Engineer: A phenylalanine on a helix is the only aromatic residue in this site on our target, the mycobacterial acyl carrier protein MbtL.

The target sequence is: MQTSNSESVSAALTEILRDDMNVDIRRVTRESRLIDDVGLDSVAFAVGMVAIEDRLGVALTEEDLLSCDTVGDLEAAIQAKVPSSPSGQ

The starting antibody Fv is: VH: EVQLVQSGAEVKKPGASVKVSCKASGYTFTKYIIHWVRQAPGQGLEWIGGIRPKNGKTKYRRKFQGRVTMTADTSTSTVYMELSSLRSEDTAVYYCTRLGWRVIYDYLDYWGQGTLVTVSS VL: DVQVTQSPSSLSASVGDRVTITCRSSQSTNPKVAKLFLSWYLHKPGKAPQLLIYGASNRASGVPDRFSGSGSGTDFTLTISSLQPEDFATYYCLQAGQPPWTFGQGTKVEIK

Computed backbone of the complex, before any changes:
């Protein structure tokens, strides 16, 4: 089932945080800081970057990640690179 | 120029403690994690642990848990490593080293000159 | 814990030789990203270790291009294409993908 591009990215990122990066998502919001609040380290970022590319076809660079402070920033960085395709593909 | 300058050599008896300092300069101290690595005579390199100066969070190799304490003083850009209950096997050169500034890579890009700690009866 | 084994433990070589050192890690819980956390160091007696290669294949700043790294998964290689007098040293790989961080036991490169 395809949803809107924004909803699909948000759902996929939530799954990646929970499943690939072992984050307890129950307390995570868009305002949560990736390092200070979520507690991501270099390995978690590397795993997340690979998973995002595998699931969403988005290749984030180190520079993209360095500009992200919060979960919302990361979601926006992914969204900016997702092809404009509203469904089905 | 990034520099890590360590305190001088120490001679200790078994059961004592040692505290080694590592003063950083040439970069933003709170942006980089500092690790400690040692090399005993005739042996390879052994990771001890690390500290994030921004918040004081530490991670230690299990064999040192309970004997090692790492602290950071941001006002002097200095990291300390204290090792207690010293044994002869703790005789080694102790290095502080900086975790490189890369989000997805962990590597040790700058190293202190080393501090020889000798533990003898 | 991830164990890291270097091969050979020592070797003798002449200036100009091609030298290859291997680093093999035990299985890691993060196999997709293991190479990103594999680095190589040069160490001479009385001096601090020096970073050569990070992320399995990236030369650190100022490292001559005769040094190269490759590999993925559990098998990694450091190559010196033409050994120079300043290259006689002990070489270590480091895995930093899973705590505790573990160095290989070292490879001593000696003059023949």

How do they meet?

Analyst: Every structure and binding outcome here is computed, with nothing measured. Numbering runs sequentially along each chain; H: and L: mark the antibody's heavy and light chains, and target residues have no prefix.

That phenylalanine, Phe45, lies against H:Val103 and H:Ile104 of CDR-H3. In the same loop, H:Trp101 touches Leu66, H:Arg102 forms a salt bridge with Glu62, and H:Asp106 hydrogen-bonds to Ser42. From CDR-L1, L:Lys32, L:Val33 and L:Phe37 cover the helical face from Ser42 to Asp54. This design is our first reference.

Engineer: What comes of H:valine 103 to threonine with L:lysine 32 to asparagine?

Analyst: The mutant is predicted to bind more weakly. In the reference, H:Val103 nestles against Phe45, Leu65 and Leu66, while L:Lys32 lies along Val50 and pairs with Asp54. The mutant cannot be placed reliably, but a hydroxyl in a greasy patch and the loss of a positive charge are both plausible costs.

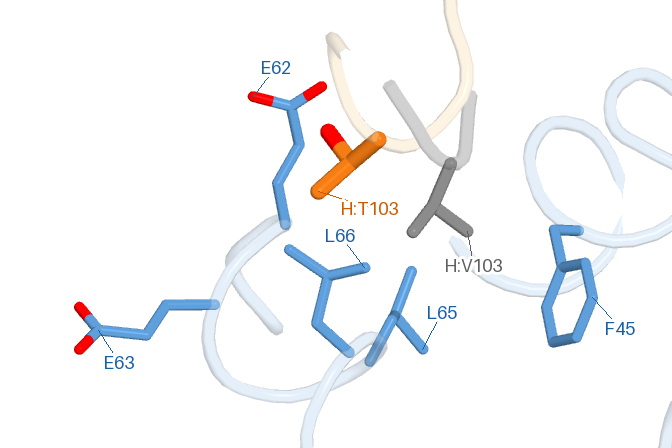
H:valine 103 to threonine, overlaid on the reference pose near Phe45, Leu65 and Leu66, with the old side chain gray, the new one orange and target residues blue. The close-ups each come from a single predicted structure, whose polar contacts are dashed; the discussion ignores those that don't recur across predictions.

Engineer: And L:asparagine 30 to valine with L:phenylalanine 37 to threonine?

Analyst: Predicted binding is weaker. L:Asn30 only grazes Val43 and Val47, whereas the L:Phe37 ring rests on Ser42, Val43 and Ala46. Losing the ring seems the likelier cause, though the swaps come together and the new geometry is uncertain.

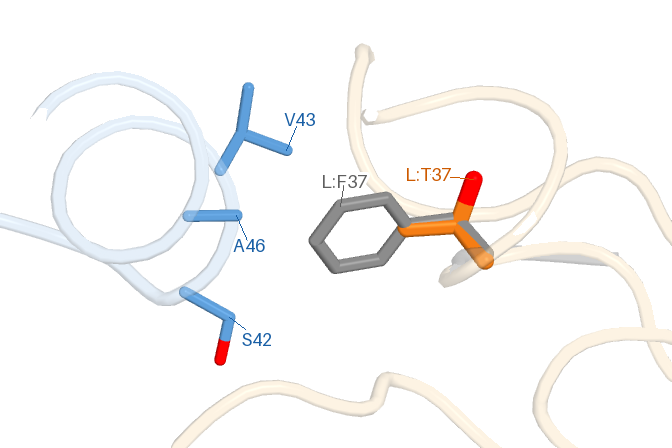
L:phenylalanine 37 to threonine, overlaid on the reference pose beside Ser42, Val43 and Ala46.

Engineer: What about L:alanine 96 to serine?

Analyst: It is predicted to bind about as well, and the reference stays. This CDR-L3 alanine hardly reaches Val43, so it may have little to lose. Where the serine would sit is unclear.

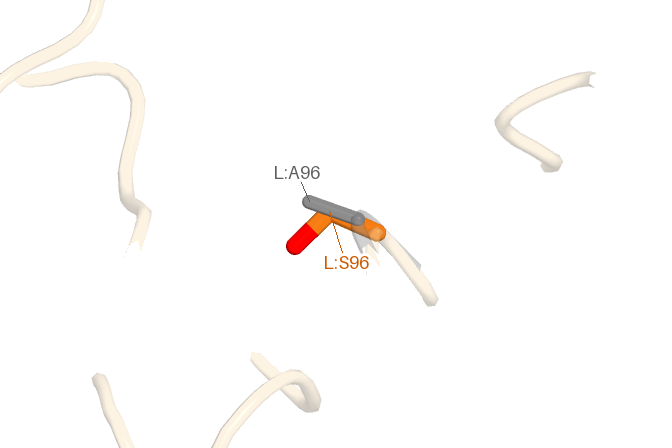
L:alanine 96 to serine, with no target residue near enough to draw.

Engineer: How about H:valine 103 to leucine with L:glycine 97 to leucine?

Analyst: This pair is predicted to bind more tightly and becomes the reference. H:Leu103 keeps valine's backbone hydrogen bond to Ser42 and its packing against Phe45, Leu65 and Leu66. In CDR-L3, L:Leu97 settles against Val43, which glycine only brushes. That added nonpolar contact is an appealing explanation, but neither swap can be credited alone.

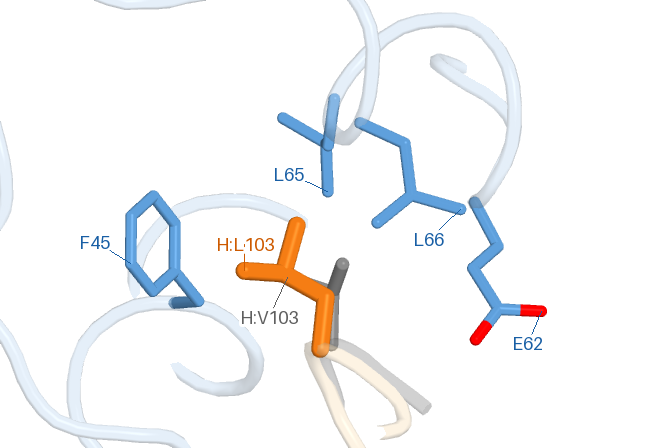
H:valine 103 to leucine among Phe45, Glu62, Leu65 and Leu66.

Engineer: What does L:phenylalanine 37 to glutamate do?

Analyst: The mutant is predicted to bind far more weakly. It has no dependable pose, but putting a carboxylate where the ring covers Ser42, Val43 and Ala46 would probably sacrifice packing and bury a charge with no positive partner.

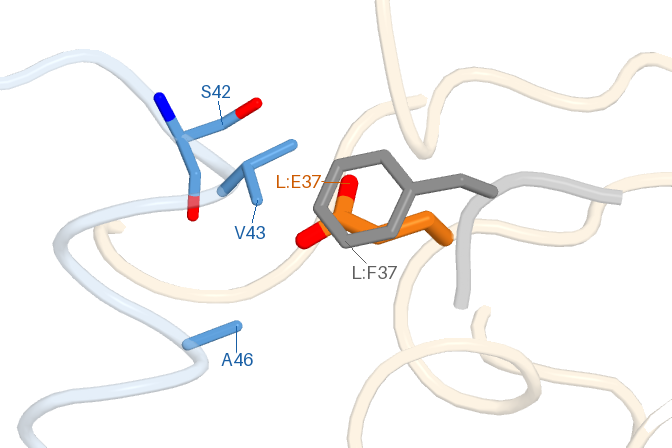
L:phenylalanine 37 to glutamate beside Ser42, Val43 and Ala46.

Engineer: And L:phenylalanine 37 to leucine?

Analyst: Again, predicted binding is far weaker. Leucine is hydrophobic too, so greasiness alone seems insufficient here. The surface around Val43 and Ala46 may need a broad, flat ring, although the leucine's own contacts are unresolved.

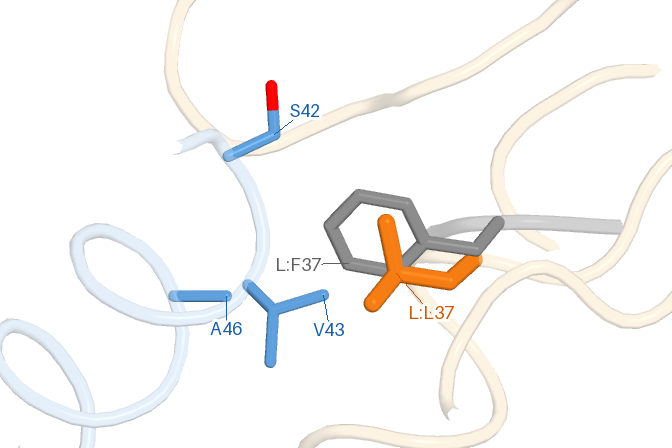
L:phenylalanine 37 to leucine facing Ser42, Val43 and Ala46.

Engineer: What happens with L:asparagine 30 to arginine?

Analyst: Predicted binding is essentially unchanged, so the reference keeps asparagine. The longer arginine lies against Val47, which asparagine merely skims, yet that extra contact brings no evident benefit.

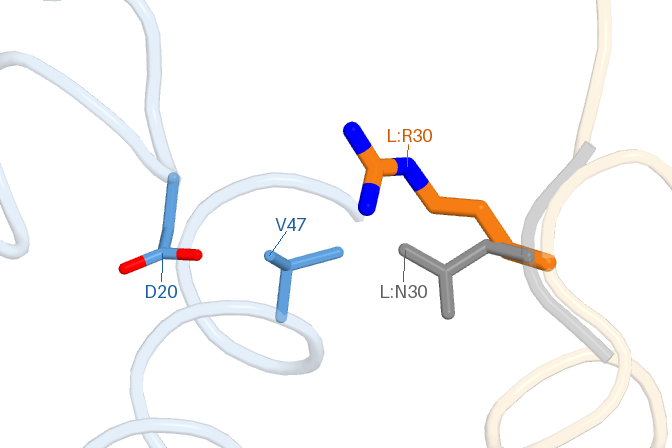
L:asparagine 30 to arginine near Asp20 and Val47.

Engineer: Take H:isoleucine 104 to tryptophan, H:tyrosine 105 to asparagine and L:phenylalanine 37 to serine together.

Analyst: That combination is expected to bind much more weakly. In the reference, H:Ile104 fits among Phe45, Ala46, Met49 and Glu62, and H:Tyr105 leans on Glu62. Tryptophan may be too bulky, while the other swaps remove aromatic rings from the interface. Without a trustworthy pose, these remain possibilities.

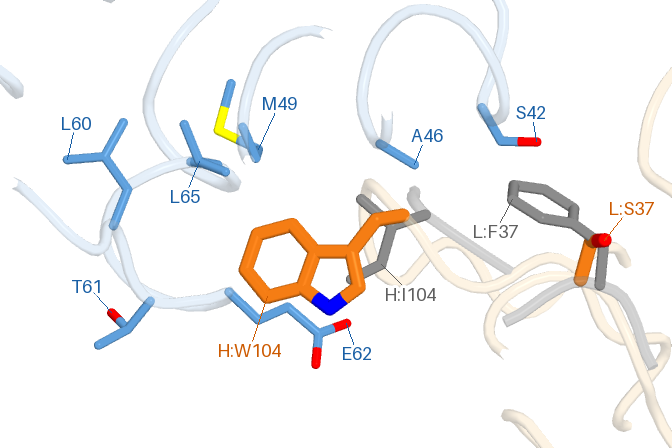
H:isoleucine 104 to tryptophan and L:phenylalanine 37 to serine, with Ser42, Ala46, Met49, Glu62 and Leu65.

Engineer: What of H:tyrosine 105 to glutamine, L:phenylalanine 37 to threonine and L:alanine 96 to isoleucine?

Analyst: Predicted binding falls steeply. The rings that meet Glu62 and the patch around Val43 are both gone, and isoleucine adds bulk where alanine scarcely touches Val43. The mutant's placement is uncertain, and the loss cannot be divided among the swaps.

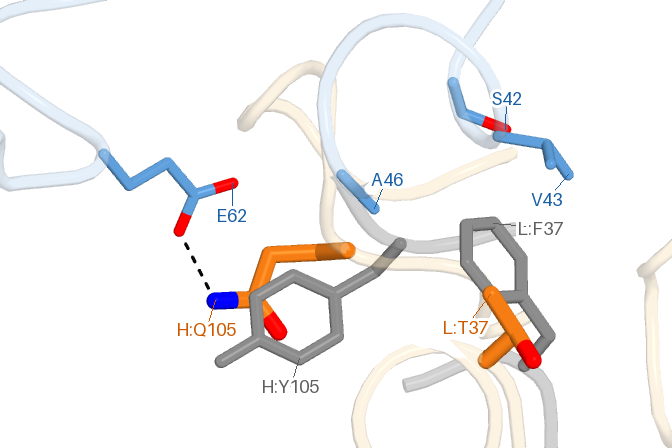
L:phenylalanine 37 to threonine and H:tyrosine 105 to glutamine, with Ser42, Val43, Ala46 and Glu62.

Engineer: Suppose we combine H:lysine 54 to glycine, H:leucine 103 to valine and L:phenylalanine 37 to leucine.

Analyst: The mutant is predicted to bind far more weakly. Glycine cannot make the salt bridge from H:Lys54, in CDR-H2, to Asp36, and valine shortens the side chain facing Phase45's patch. No reliable arrangement emerges, but L:Leu37 causes a large predicted loss by itself and could account for this one.

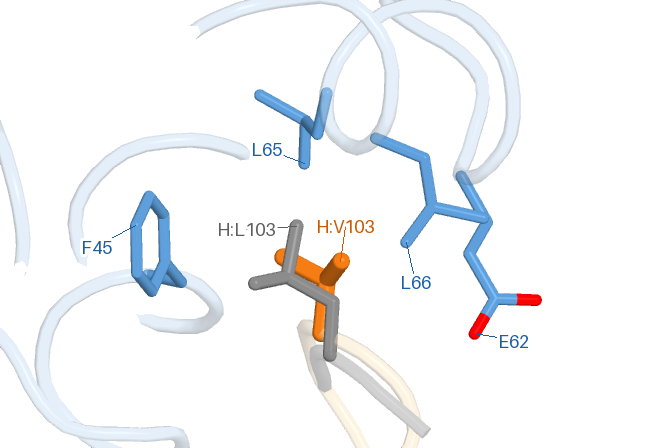
H:leucine 103 to valine beside Phe45, Glu62, Leu65 and Leu66.

Engineer: And H:tyrosine 105 to leucine, L:valine 33 to leucine and L:phenylalanine 37 to arginine?

Analyst: Much weaker binding is predicted. In the reference, H:Tyr105 meets Glu62 and L:Val33 sits on Ala46 and Val47. The new contacts cannot be read with confidence. Arginine probably suits the ring's largely nonpolar patch as poorly as glutamate does, and the leucines' effects stay unknown.

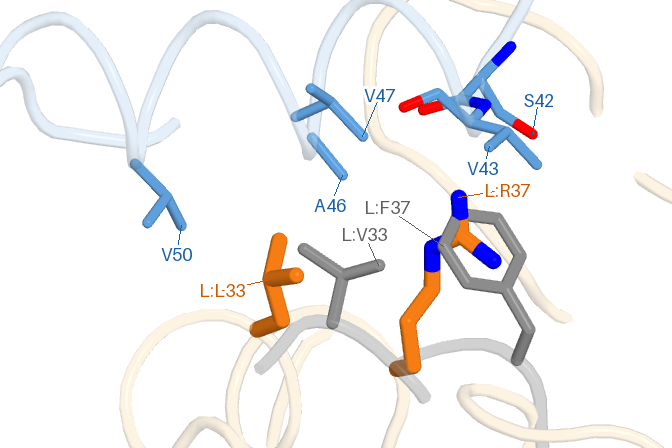
L:valine 33 to leucine and L:phenylalanine 37 to arginine along Ser42, Val43, Ala46, Val47 and Val50.

Engineer: What does L:leucine 36 to phenylalanine do?

Analyst: It is predicted to bind more tightly, making this the new reference. Leucine in this CDR-L1 position barely reaches Ala46, whereas the ring presses against both Ala46 and Met49. Elsewhere, L:Val33 gains contact with Val50, and H:Lys54 loses its salt bridge to Asp36. Aromatic rings pack well against methionine, and the fuller hydrophobic cover apparently outweighs the lost charge pair.

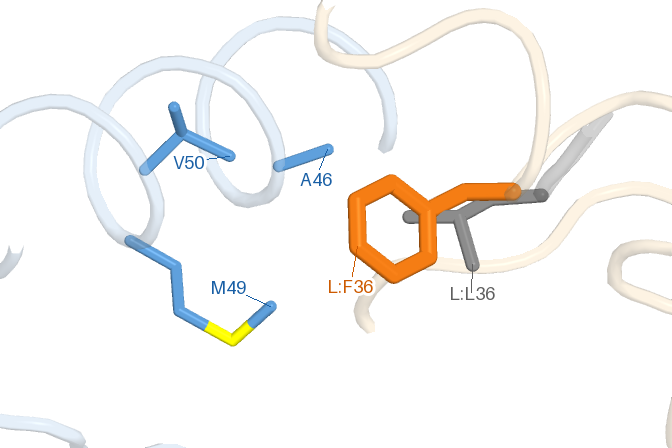
L:leucine 36 to phenylalanine next to Ala46, Met49 and Val50.

Engineer: How about H:aspartate 106 to isoleucine with L:leucine 97 to isoleucine?

Analyst: This mutant is predicted to bind far more weakly. H:Ile106 touches Ser42 but cannot replace aspartate's hydrogen bond, and L:Ile97 only grazes Val43 where leucine packs against it. L:Phe36 also shifts from Ala46 to Val50, while L:Lys32 loses its Val50 contact. Both the missing polar partner for Ser42 and the disturbed packing may contribute.

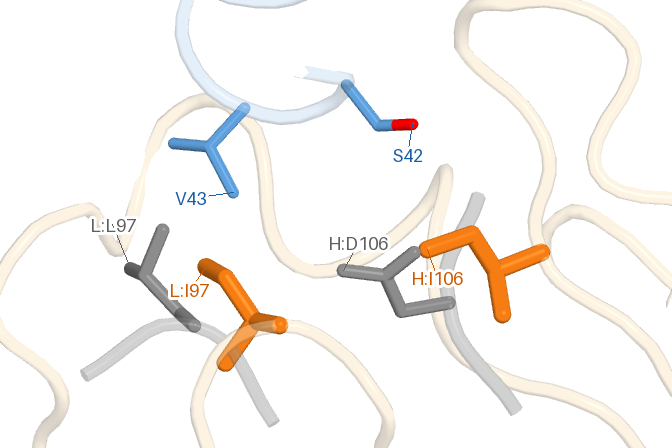
H:aspartate 106 to isoleucine and L:leucine 97 to isoleucine beside Ser42 and Val43.

Engineer: What about L:lysine 32 to arginine with L:phenylalanine 36 to leucine?

Analyst: The prediction is weaker binding. Arginine preserves lysine's contact with Val50 and its salt bridge to Asp54, but leucine only skims Ala46 and Met49. Since this undoes a swap that helps on its own, the missing ring is the likelier cause.

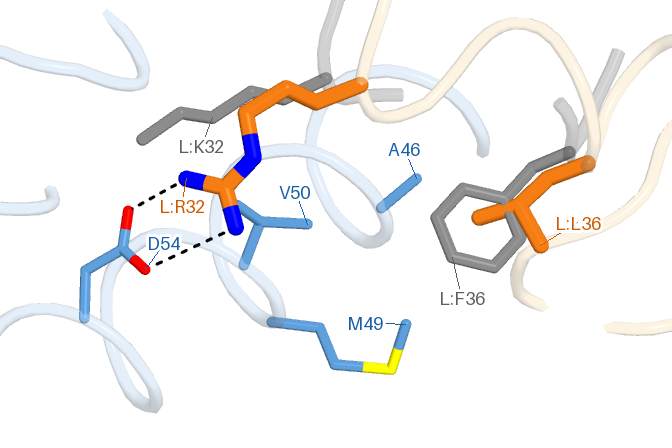
L:lysine 32 to arginine and L:phenylalanine 36 to leucine, with Ala46, Met49, Val50 and Asp54.

Engineer: Consider H:isoleucine 104 to arginine, H:tyrosine 105 to arginine and L:phenylalanine 37 to asparagine.

Analyst: Binding is expected to be far weaker. Arginine might seem a match for Glu62, which H:Tyr105 touches, but H:Ile104 faces nonpolar Phe45, Ala46 and Met49. A charge there, along with the loss of L:Phe37, could disrupt the hydrophobic center, though there is no firm pose to confirm it.

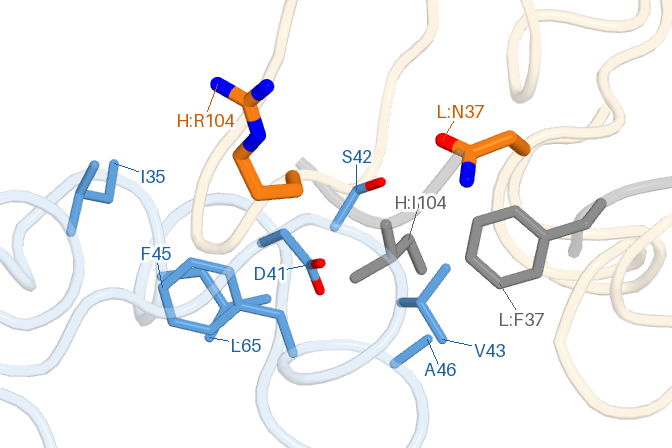
H:isoleucine 104 to arginine and L:phenylalanine 37 to asparagine near Ser42, Val43, Phe45, Ala46 and Leu65.

Engineer: And H:leucine 103 to valine, L:valine 33 to leucine and L:phenylalanine 37 to leucine?

Analyst: The mutant is predicted to bind much more weakly, although every swap stays hydrophobic. In the reference, H:Leu103 meets Phe45, Leu65 and Leu66, and L:Val33 spans Ala46, Val47 and Val50. How their replacements fit is unresolved, and L:Leu37 may again be enough to explain the drop.

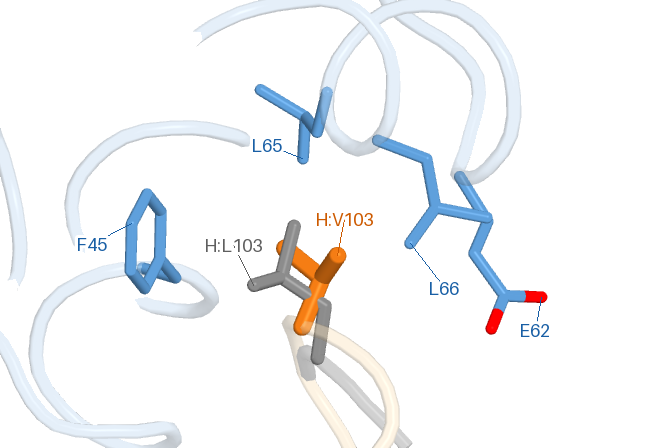
H:leucine 103 to valine among Phe45, Glu62, Leu65 and Leu66.

Engineer: What comes of H:asparagine 55 to serine, H:arginine 102 to glycine and H:leucine 103 to alanine?

Analyst: Tighter binding is predicted, and all three swaps enter the reference. H:Gly102 gives up arginine's salt bridge to Glu62 and only brushes the target. H:Ala103 loses Phe45 but keeps Leu65, Leu66 and the backbone hydrogen bond to Ser42, and it adds packing and a backbone hydrogen bond to Glu62. H:Ile104 also gains contact with Glu62.

Smaller side chains may let the loop's backbone settle against that glutamate. Neither H:Asn55 nor H:Ser55, in CDR-H2, has a steady target contact, but no swap is isolated, so the gain belongs to the set.

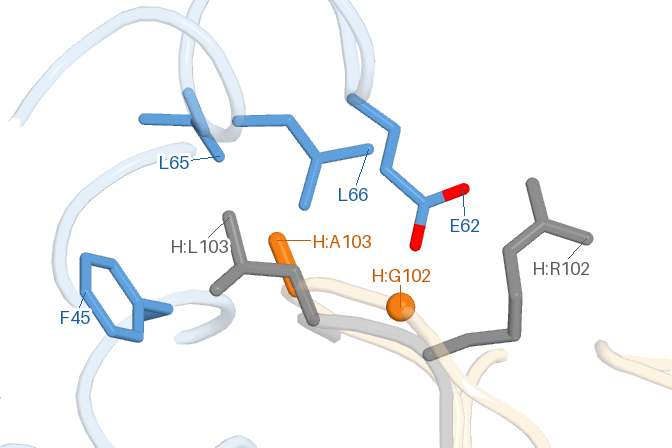
H:leucine 103 to alanine and H:arginine 102 to glycine, with Phe45, Glu62, Leu65 and Leu66.

Engineer: What does H:alanine 103 to tyrosine do?

Analyst: It is predicted to bind more weakly, so alanine stays. Tyrosine reaches Phe45 and retains Ser42, Leu65 and Leu66, but loses both the packing and the backbone hydrogen bond with Glu62. H:Ile104 also parts from Glu62, and L:Phe36 from Met49. The large ring probably props the loop away from that side of the site.

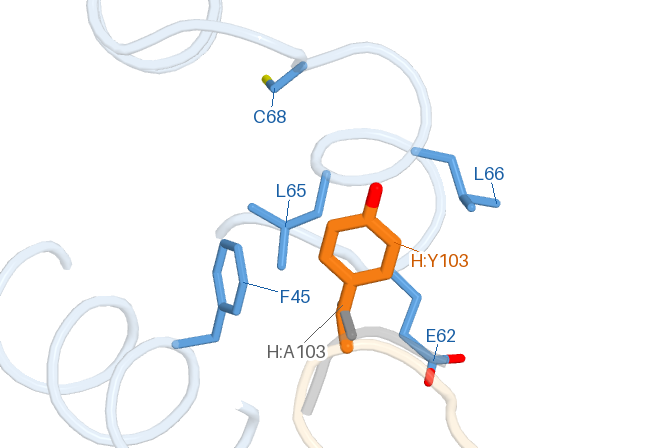
H:alanine 103 to tyrosine near Phe45, Glu62, Leu65, Leu66 and Cys68.

Engineer: Which design is best overall?

Analyst: The current reference, whose sequence is: VH: EVQLVQSGAEVKKPGASVKVSCKASGYTFTKYIIHWVRQAPGQGLEWIGGIRPKSGKTKYRRKFQGRVTMTADTSTSTVYMELSSLRSEDTAVYYCTRLGWGAIYDYLDYWGQGTLVTVSS VL: DVQVTQSPSSLSASVGDRVTITCRSSQSTNPKVAKFFLSWYLHKPGKAPQLLIYGASNRASGVPDRFSGSGSGTDFTLTISSLQPEDFATYYCLQALQPPWTFGQGTKVEIK

It differs from the start by H:Ser55, H:Gly102, H:Ala103, L:Phe36 and L:Leu97. It is predicted to bind far more tightly than the starting Fv, with moderate confidence in the modelled interface.

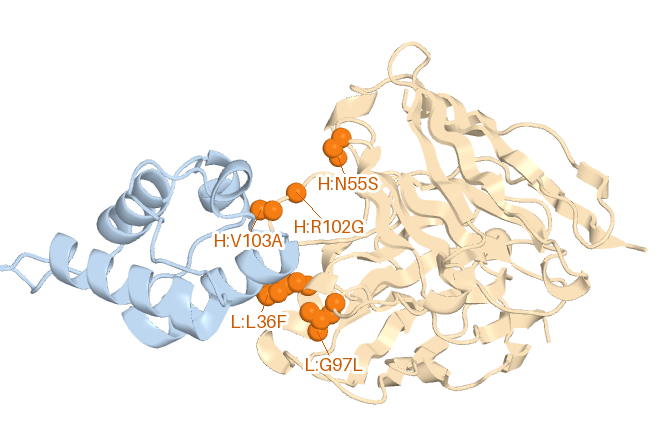
The whole final complex, with the target pale blue, the binder pale orange and side chains that differ from the start as orange spheres.

Engineer: So what does this target want from a binder?

Analyst: The predictions favor well-fitted hydrophobic cover along the helix from Ser42 to Val50. That means aromatic rings at L:Phe37 and L:Phe36, with aliphatic side chains at L:Val33, L:Leu97 and H:Ile104. They also favor a compact CDR-H3 stretch with H:Gly102 and H:Ala103, where the backbones of H:Ala103 and H:Ile104 hydrogen-bond to Glu62 and H:Tyr105 rests against it. The best design keeps a hydrogen-bond partner for Ser42 in H:Asp106 and a positive partner for Asp54 in L:Lys32, though neither is varied alone.

Above all, the predictions argue against replacing L:Phe37, even with leucine. They also disfavor shrinking L:Phe36 or putting a bulky ring in place of H:Ala103. Salt bridges to Asp36 and Glu62 appear expendable when better packing or backbone hydrogen bonding comes in exchange.